The target is a DUF1566 domain-containing protein from Undibacterium.

Target sequence: MTIAQMTATPAATAASAISTLLTTIAIPRIDTFLAEHGGIFAGIVAGENDAPDYFLIHATSDHELFDIDWHNSVEAAQAPINGLTDWSLPTRREARLLAINCRDSFDLDSLYWTSEQNALIVGYAWMQSFLYGGQGYNHKSFKYRARAVRRVFIIQ

Starting minibinder: MDERLKRLARKILAEIKEASEKSEDARVSAYLVPDGDDKSVVIRVQVFYGGKIVGKFKIIVETVSR

All structures and binding outcomes here are computed predictions, and none is measured.

Owing to L32G, the predicted complex weakens sharply. In the starting design, L32 on the binder's first strand lies against target Y124 and Y137 and forms a backbone hydrogen bond with Y137. With glycine, the binder cannot be placed reliably, probably because the swap removes hydrophobic packing and loosens the strand.

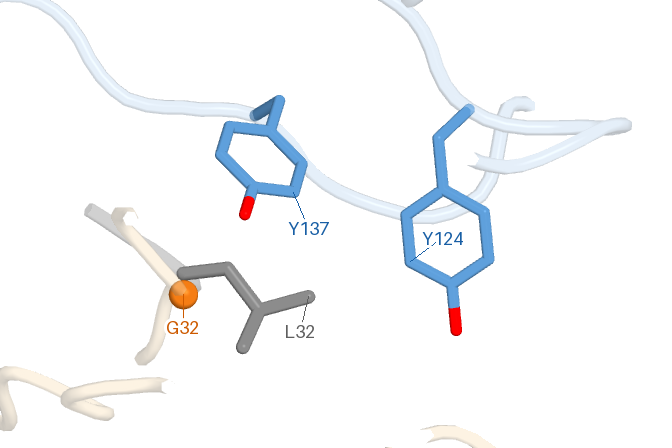
L32G overlaid on the earlier pose, with the old side chain gray, the new residue orange and target Y124 and Y137 blue. In every panel, a dashed line is a polar contact in that particular model; some don't hold up in repeat predictions, and the text doesn't count them.

In predicted binding, the Q46N variant is essentially unchanged. Q46, on the second strand, only grazes target L111, whereas the shorter asparagine rests against target Y132 and hydrogen bonds to it. Gains here and elsewhere may be offset by losses, including the hydrogen bond from the backbone of binder I53 to target D109. The starting design remains the running best.

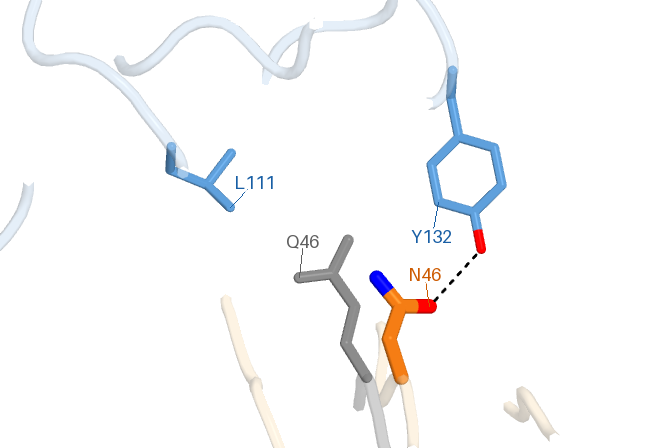
Q46N with target L111 and Y132.

Modelling of S29D gives improved binding to the target. The first-strand serine hardly reaches target Y144, but aspartate packs against it and forms a hydrogen bond, a natural pairing of carboxylate and tyrosine hydroxyl. A salt bridge also appears between binder K52 and target D109, and both changes plausibly contribute. This variant becomes the running best.

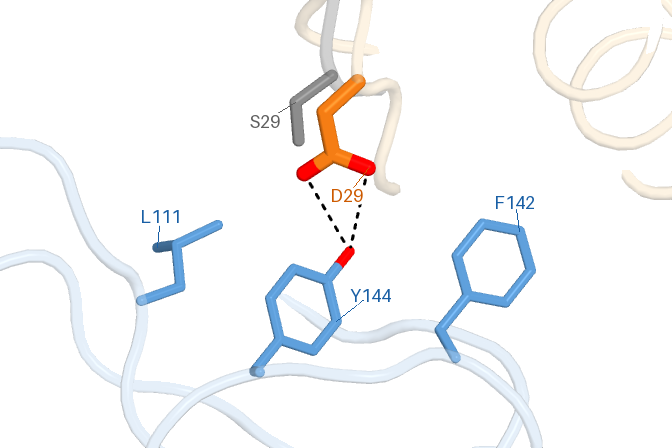
S29D with target L111, F142 and Y144.

Following R10V, the binder is expected to bind about as tightly as the running best. Valine at this first-helix position meets target Y124 as arginine does, suggesting that the positive charge is dispensable. Added packing of binder K52 on target D109 and binder I53 on target L131 brings no clear benefit, and the swap is not kept.

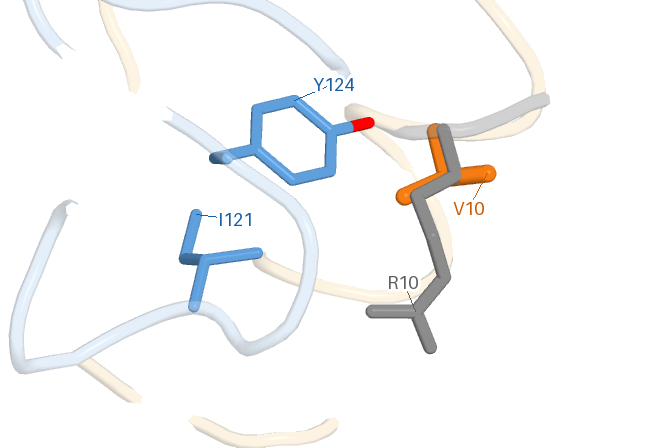
R10V with target I121 and Y124.

With K17H, the modelled complex weakens. Both lysine and histidine at this first-helix position lean on target F142, so the contacts do not explain the decline. Histidine is shorter and mostly uncharged, and either property could matter.

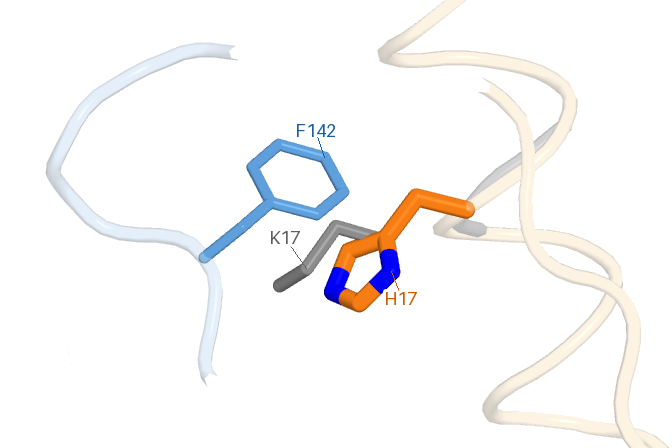
K17H with target F142.

In computed binding, the L13D variant is impaired. Leucine in the first helix packs against target Y124, while aspartate only skims target Y124, N138 and F142. Binder K6 also loses its hydrogen bond to the backbone of target L120. A short, charged side chain is probably a poor cover for this largely aromatic surface.

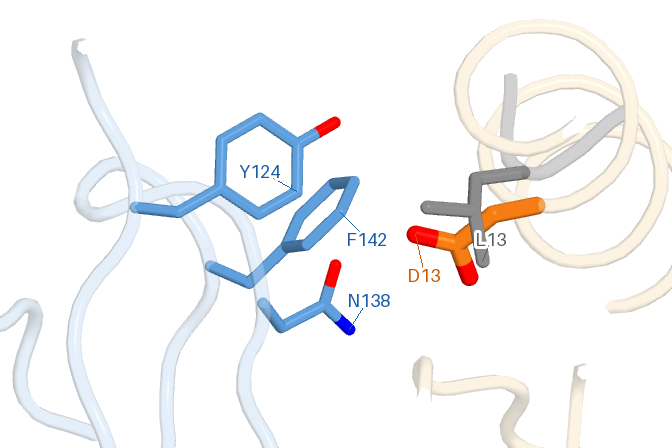
L13D with target Y124, N138 and F142.

The prediction for K17G is greatly impaired binding. Glycine gives up the contact with target F142 and finds no lasting replacement, while binder K52 and I53 lose their hold on target D109. Besides removing a side chain, glycine may destabilize the helix, which could account for the more distant losses.

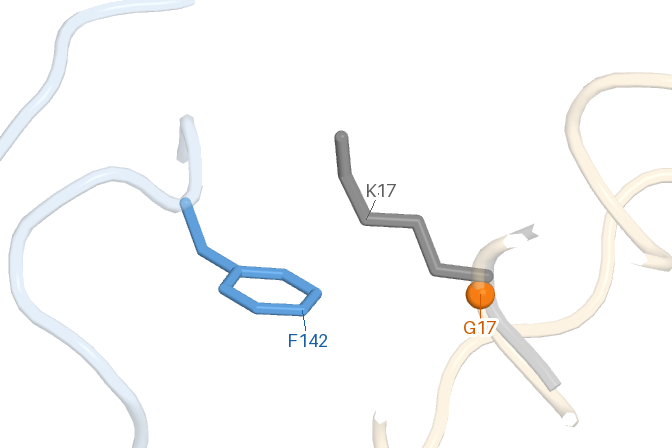
K17G with target F142.

Following Y31H, the binder is predicted to bind far less tightly. Y31, on the first strand, nestles among target L111, M127, G136 and N138. Histidine keeps these partners except G136, and target D109 loses its salt bridge to binder K52 and its hydrogen bond to binder I53. The smaller, more polar ring appears to fill the site less well.

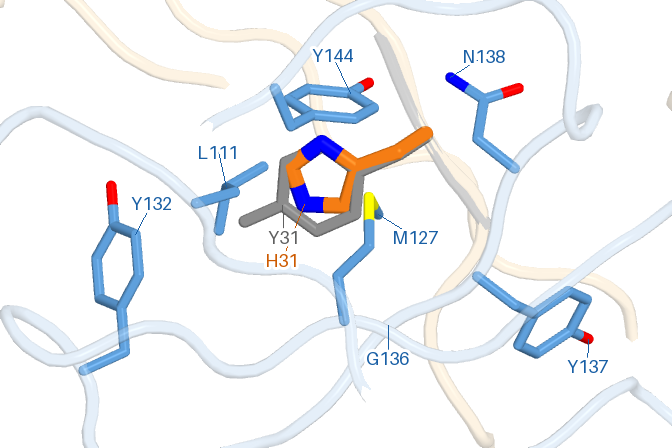
Y31H with target L111, M127, G136, N138 and their neighbours.

Owing to D29N, the computed complex weakens markedly. Asparagine loses the hydrogen bond and packing with target Y144 and merely brushes target L111. Binder K52 and I53 also release target D109, and new contacts from binder M1 and R10 do not compensate. Since the two side chains are similar in size, the carboxylate itself seems to matter.

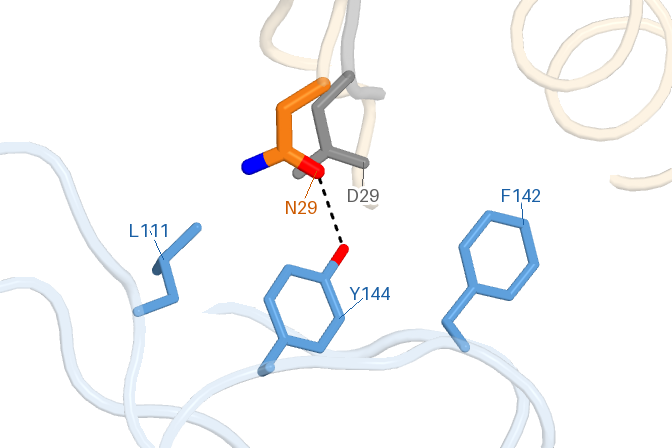
D29N with target L111, F142 and Y144.

For L32G, now made in the design carrying S29D, predicted binding is impaired. The backbone hydrogen bond with target Y137 survives, but the packing against target Y124 and Y137 is gone. This suggests that strand pairing alone cannot replace the leucine side chain.

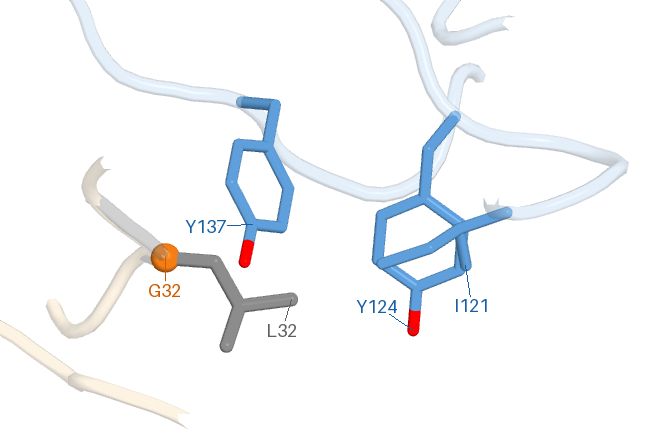
L32G with target I121, Y124 and Y137.

Modelling of Y31T gives severely impaired binding. No dependable binding arrangement emerges, so the new contacts cannot be assessed. Threonine generally suits a strand, but it is probably too short to span the surface that tyrosine covers around target L111 and M127.

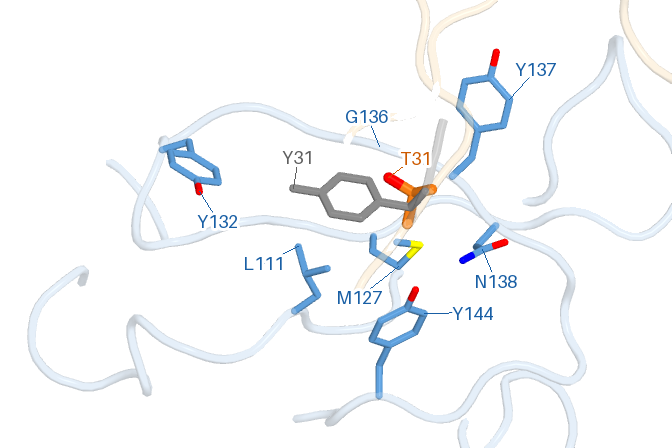
Y31T overlaid on the earlier pose, with target residues including L111, M127, G136 and N138.

Following A30N, the binder is expected to bind much less tightly. A30, on the first strand, hydrogen bonds through its backbone to target N138. With asparagine, the binder's position becomes uncertain. A larger, polar side chain may crowd this close approach or disturb the binder's own fold.

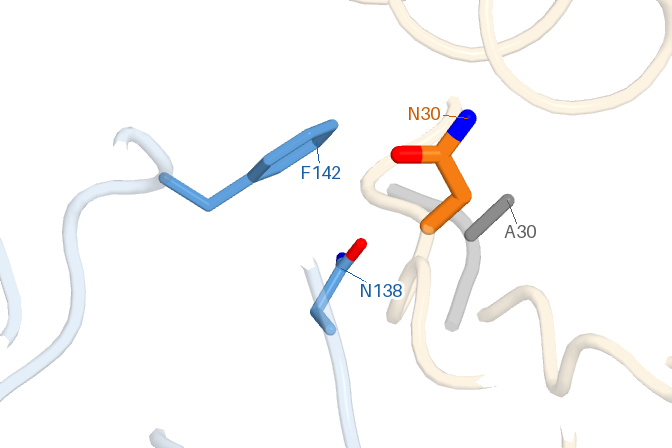
A30N overlaid on the earlier pose, with target N138 and F142.

With Y31R, the predicted complex weakens greatly. The tyrosine's fit against target L111, M127, G136 and N138 gives way to a poorly defined complex. Arginine offers length, but a flexible, charged chain is presumably no substitute for a broad aromatic ring on this partly hydrophobic patch.

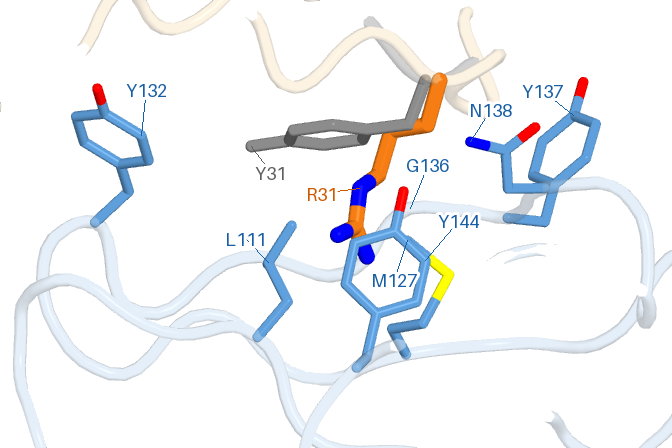
Y31R overlaid on the earlier pose, with target residues including L111, M127, G136 and N138.

In modelled binding, the P34V variant is strongly impaired. P34 sits in the loop after the first strand and rests on target W126, whereas the valine variant does not dock convincingly. Valine is also nonpolar, so the loss may reflect the proline ring's fit against tryptophan or its restraint of the loop.

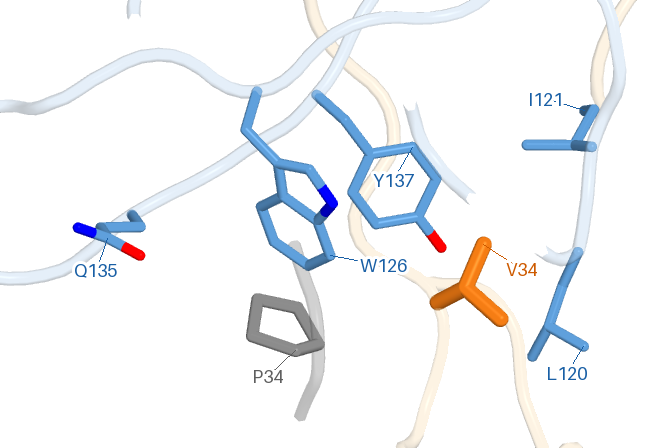
P34V overlaid on the earlier pose, with target L120, I121, W126, Q135 and Y137.

The prediction for K17W is much weaker binding. Lysine lies against target F142, and although tryptophan could in principle stack there, no trustworthy placement of the binder results. The bulky, rigid ring may not fit, and the swap also removes a positive charge.

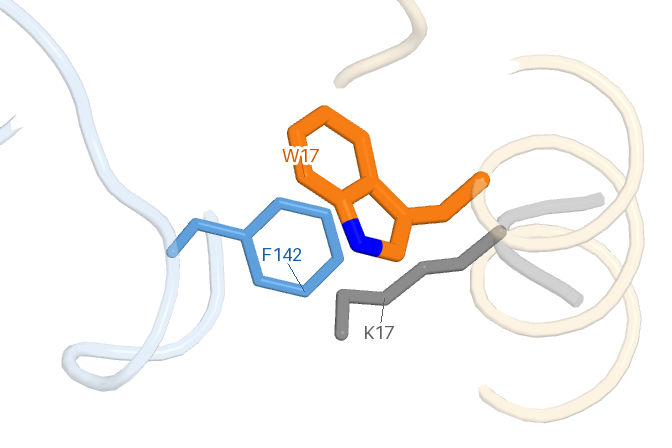
K17W with target F142.

Following R10A, the binder is predicted to bind more tightly. Arginine's packing against target Y124 dwindles to a faint touch, while binder K52 gains packing on target D109 and binder I53 on target L131. The same gains accompany the neutral R10V swap, so they do not by themselves explain the improvement. Alanine favors a helix more than valine does and takes up less room than either alternative, which may help the binder settle. This variant, retaining S29D, becomes the running best.

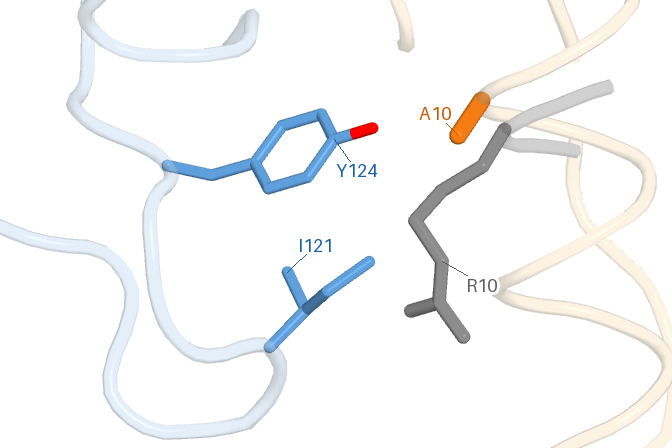
R10A with target I121 and Y124.

Owing to K17L, the modelled complex weakens sharply. Leucine still contacts target F142, but binder Q46 loses its hydrogen bond to target Y132, and binder K52 loses its packing and salt bridge with target D109. Hydrophobic contact alone therefore seems insufficient at position 17.

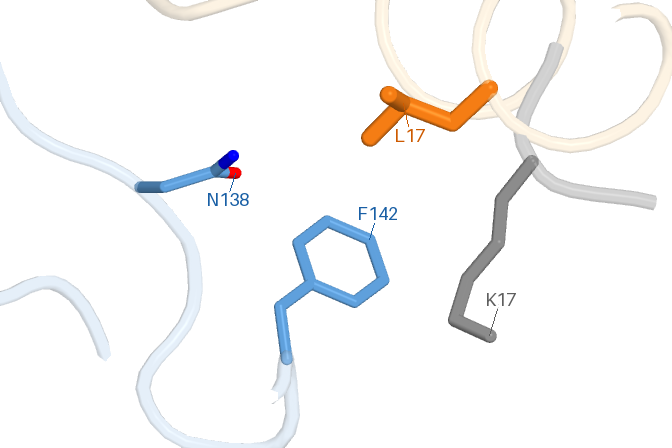
K17L with target N138 and F142.

In predicted binding, the K17R variant is about level with the running best. Arginine preserves the contact with target F142 and, unlike histidine, glycine, tryptophan or leucine, shares lysine's long, flexible, positively charged character. That combination appears to be what the position needs, although no salt bridge is seen there. Lysine is retained.

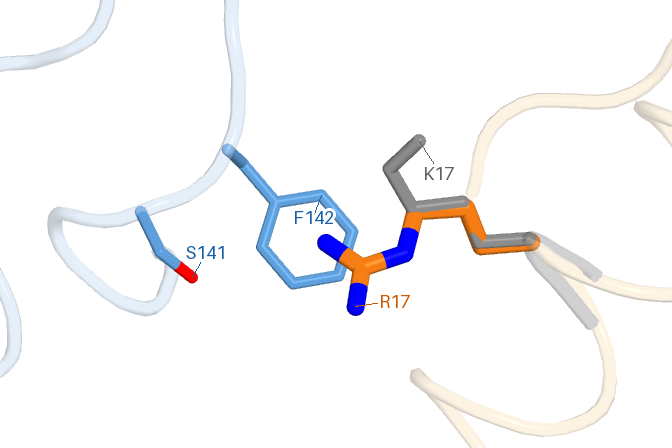
K17R with target S141 and F142.

The best design overall is R10A+S29D, which is predicted to bind far better than the starting design and has a confidently modelled interface.

Final sequence: MDERLKRLAAKILAEIKEASEKSEDARVDAYLVPDGDDKSVVIRVQVFYGGKIVGKFKIIVETVSR

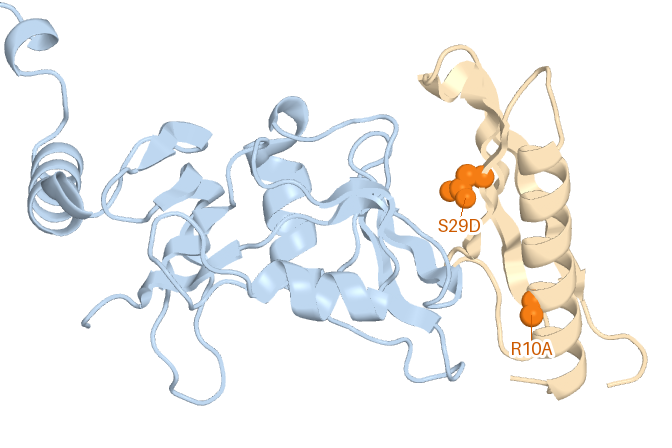
The final complex, with the target pale blue, the binder pale orange and the R10A and S29D side chains as orange spheres.

For this target, the predictions favor a binder whose first strand runs along target Y137 and N138, held by backbone hydrogen bonds and closely fitting side chains. On the binder, that means aspartate at 29 for target Y144, a small alanine at 30, tyrosine at 31 for the patch around target L111 and M127, leucine at 32 for target Y124 and Y137, and proline at 34 for target W126. In the binder's helix, they favor alanine at 10, hydrophobic leucine at 13, and lysine or arginine at 17 beside target F142.

Binder R44, Q46 and K56 extend the modelled interface to target Y132, and binder F48, K52 and I53 to target D109. Of these positions only 46 is varied, and it tolerates asparagine, but lost contacts with target D109 accompany several of the poorest variants. The predictions disfavor glycine at binder positions 17 and 32, aspartate at 13, asparagine at 29 or 30, a neutral side chain at 17, valine at 34, and a smaller or charged replacement for the tyrosine at 31.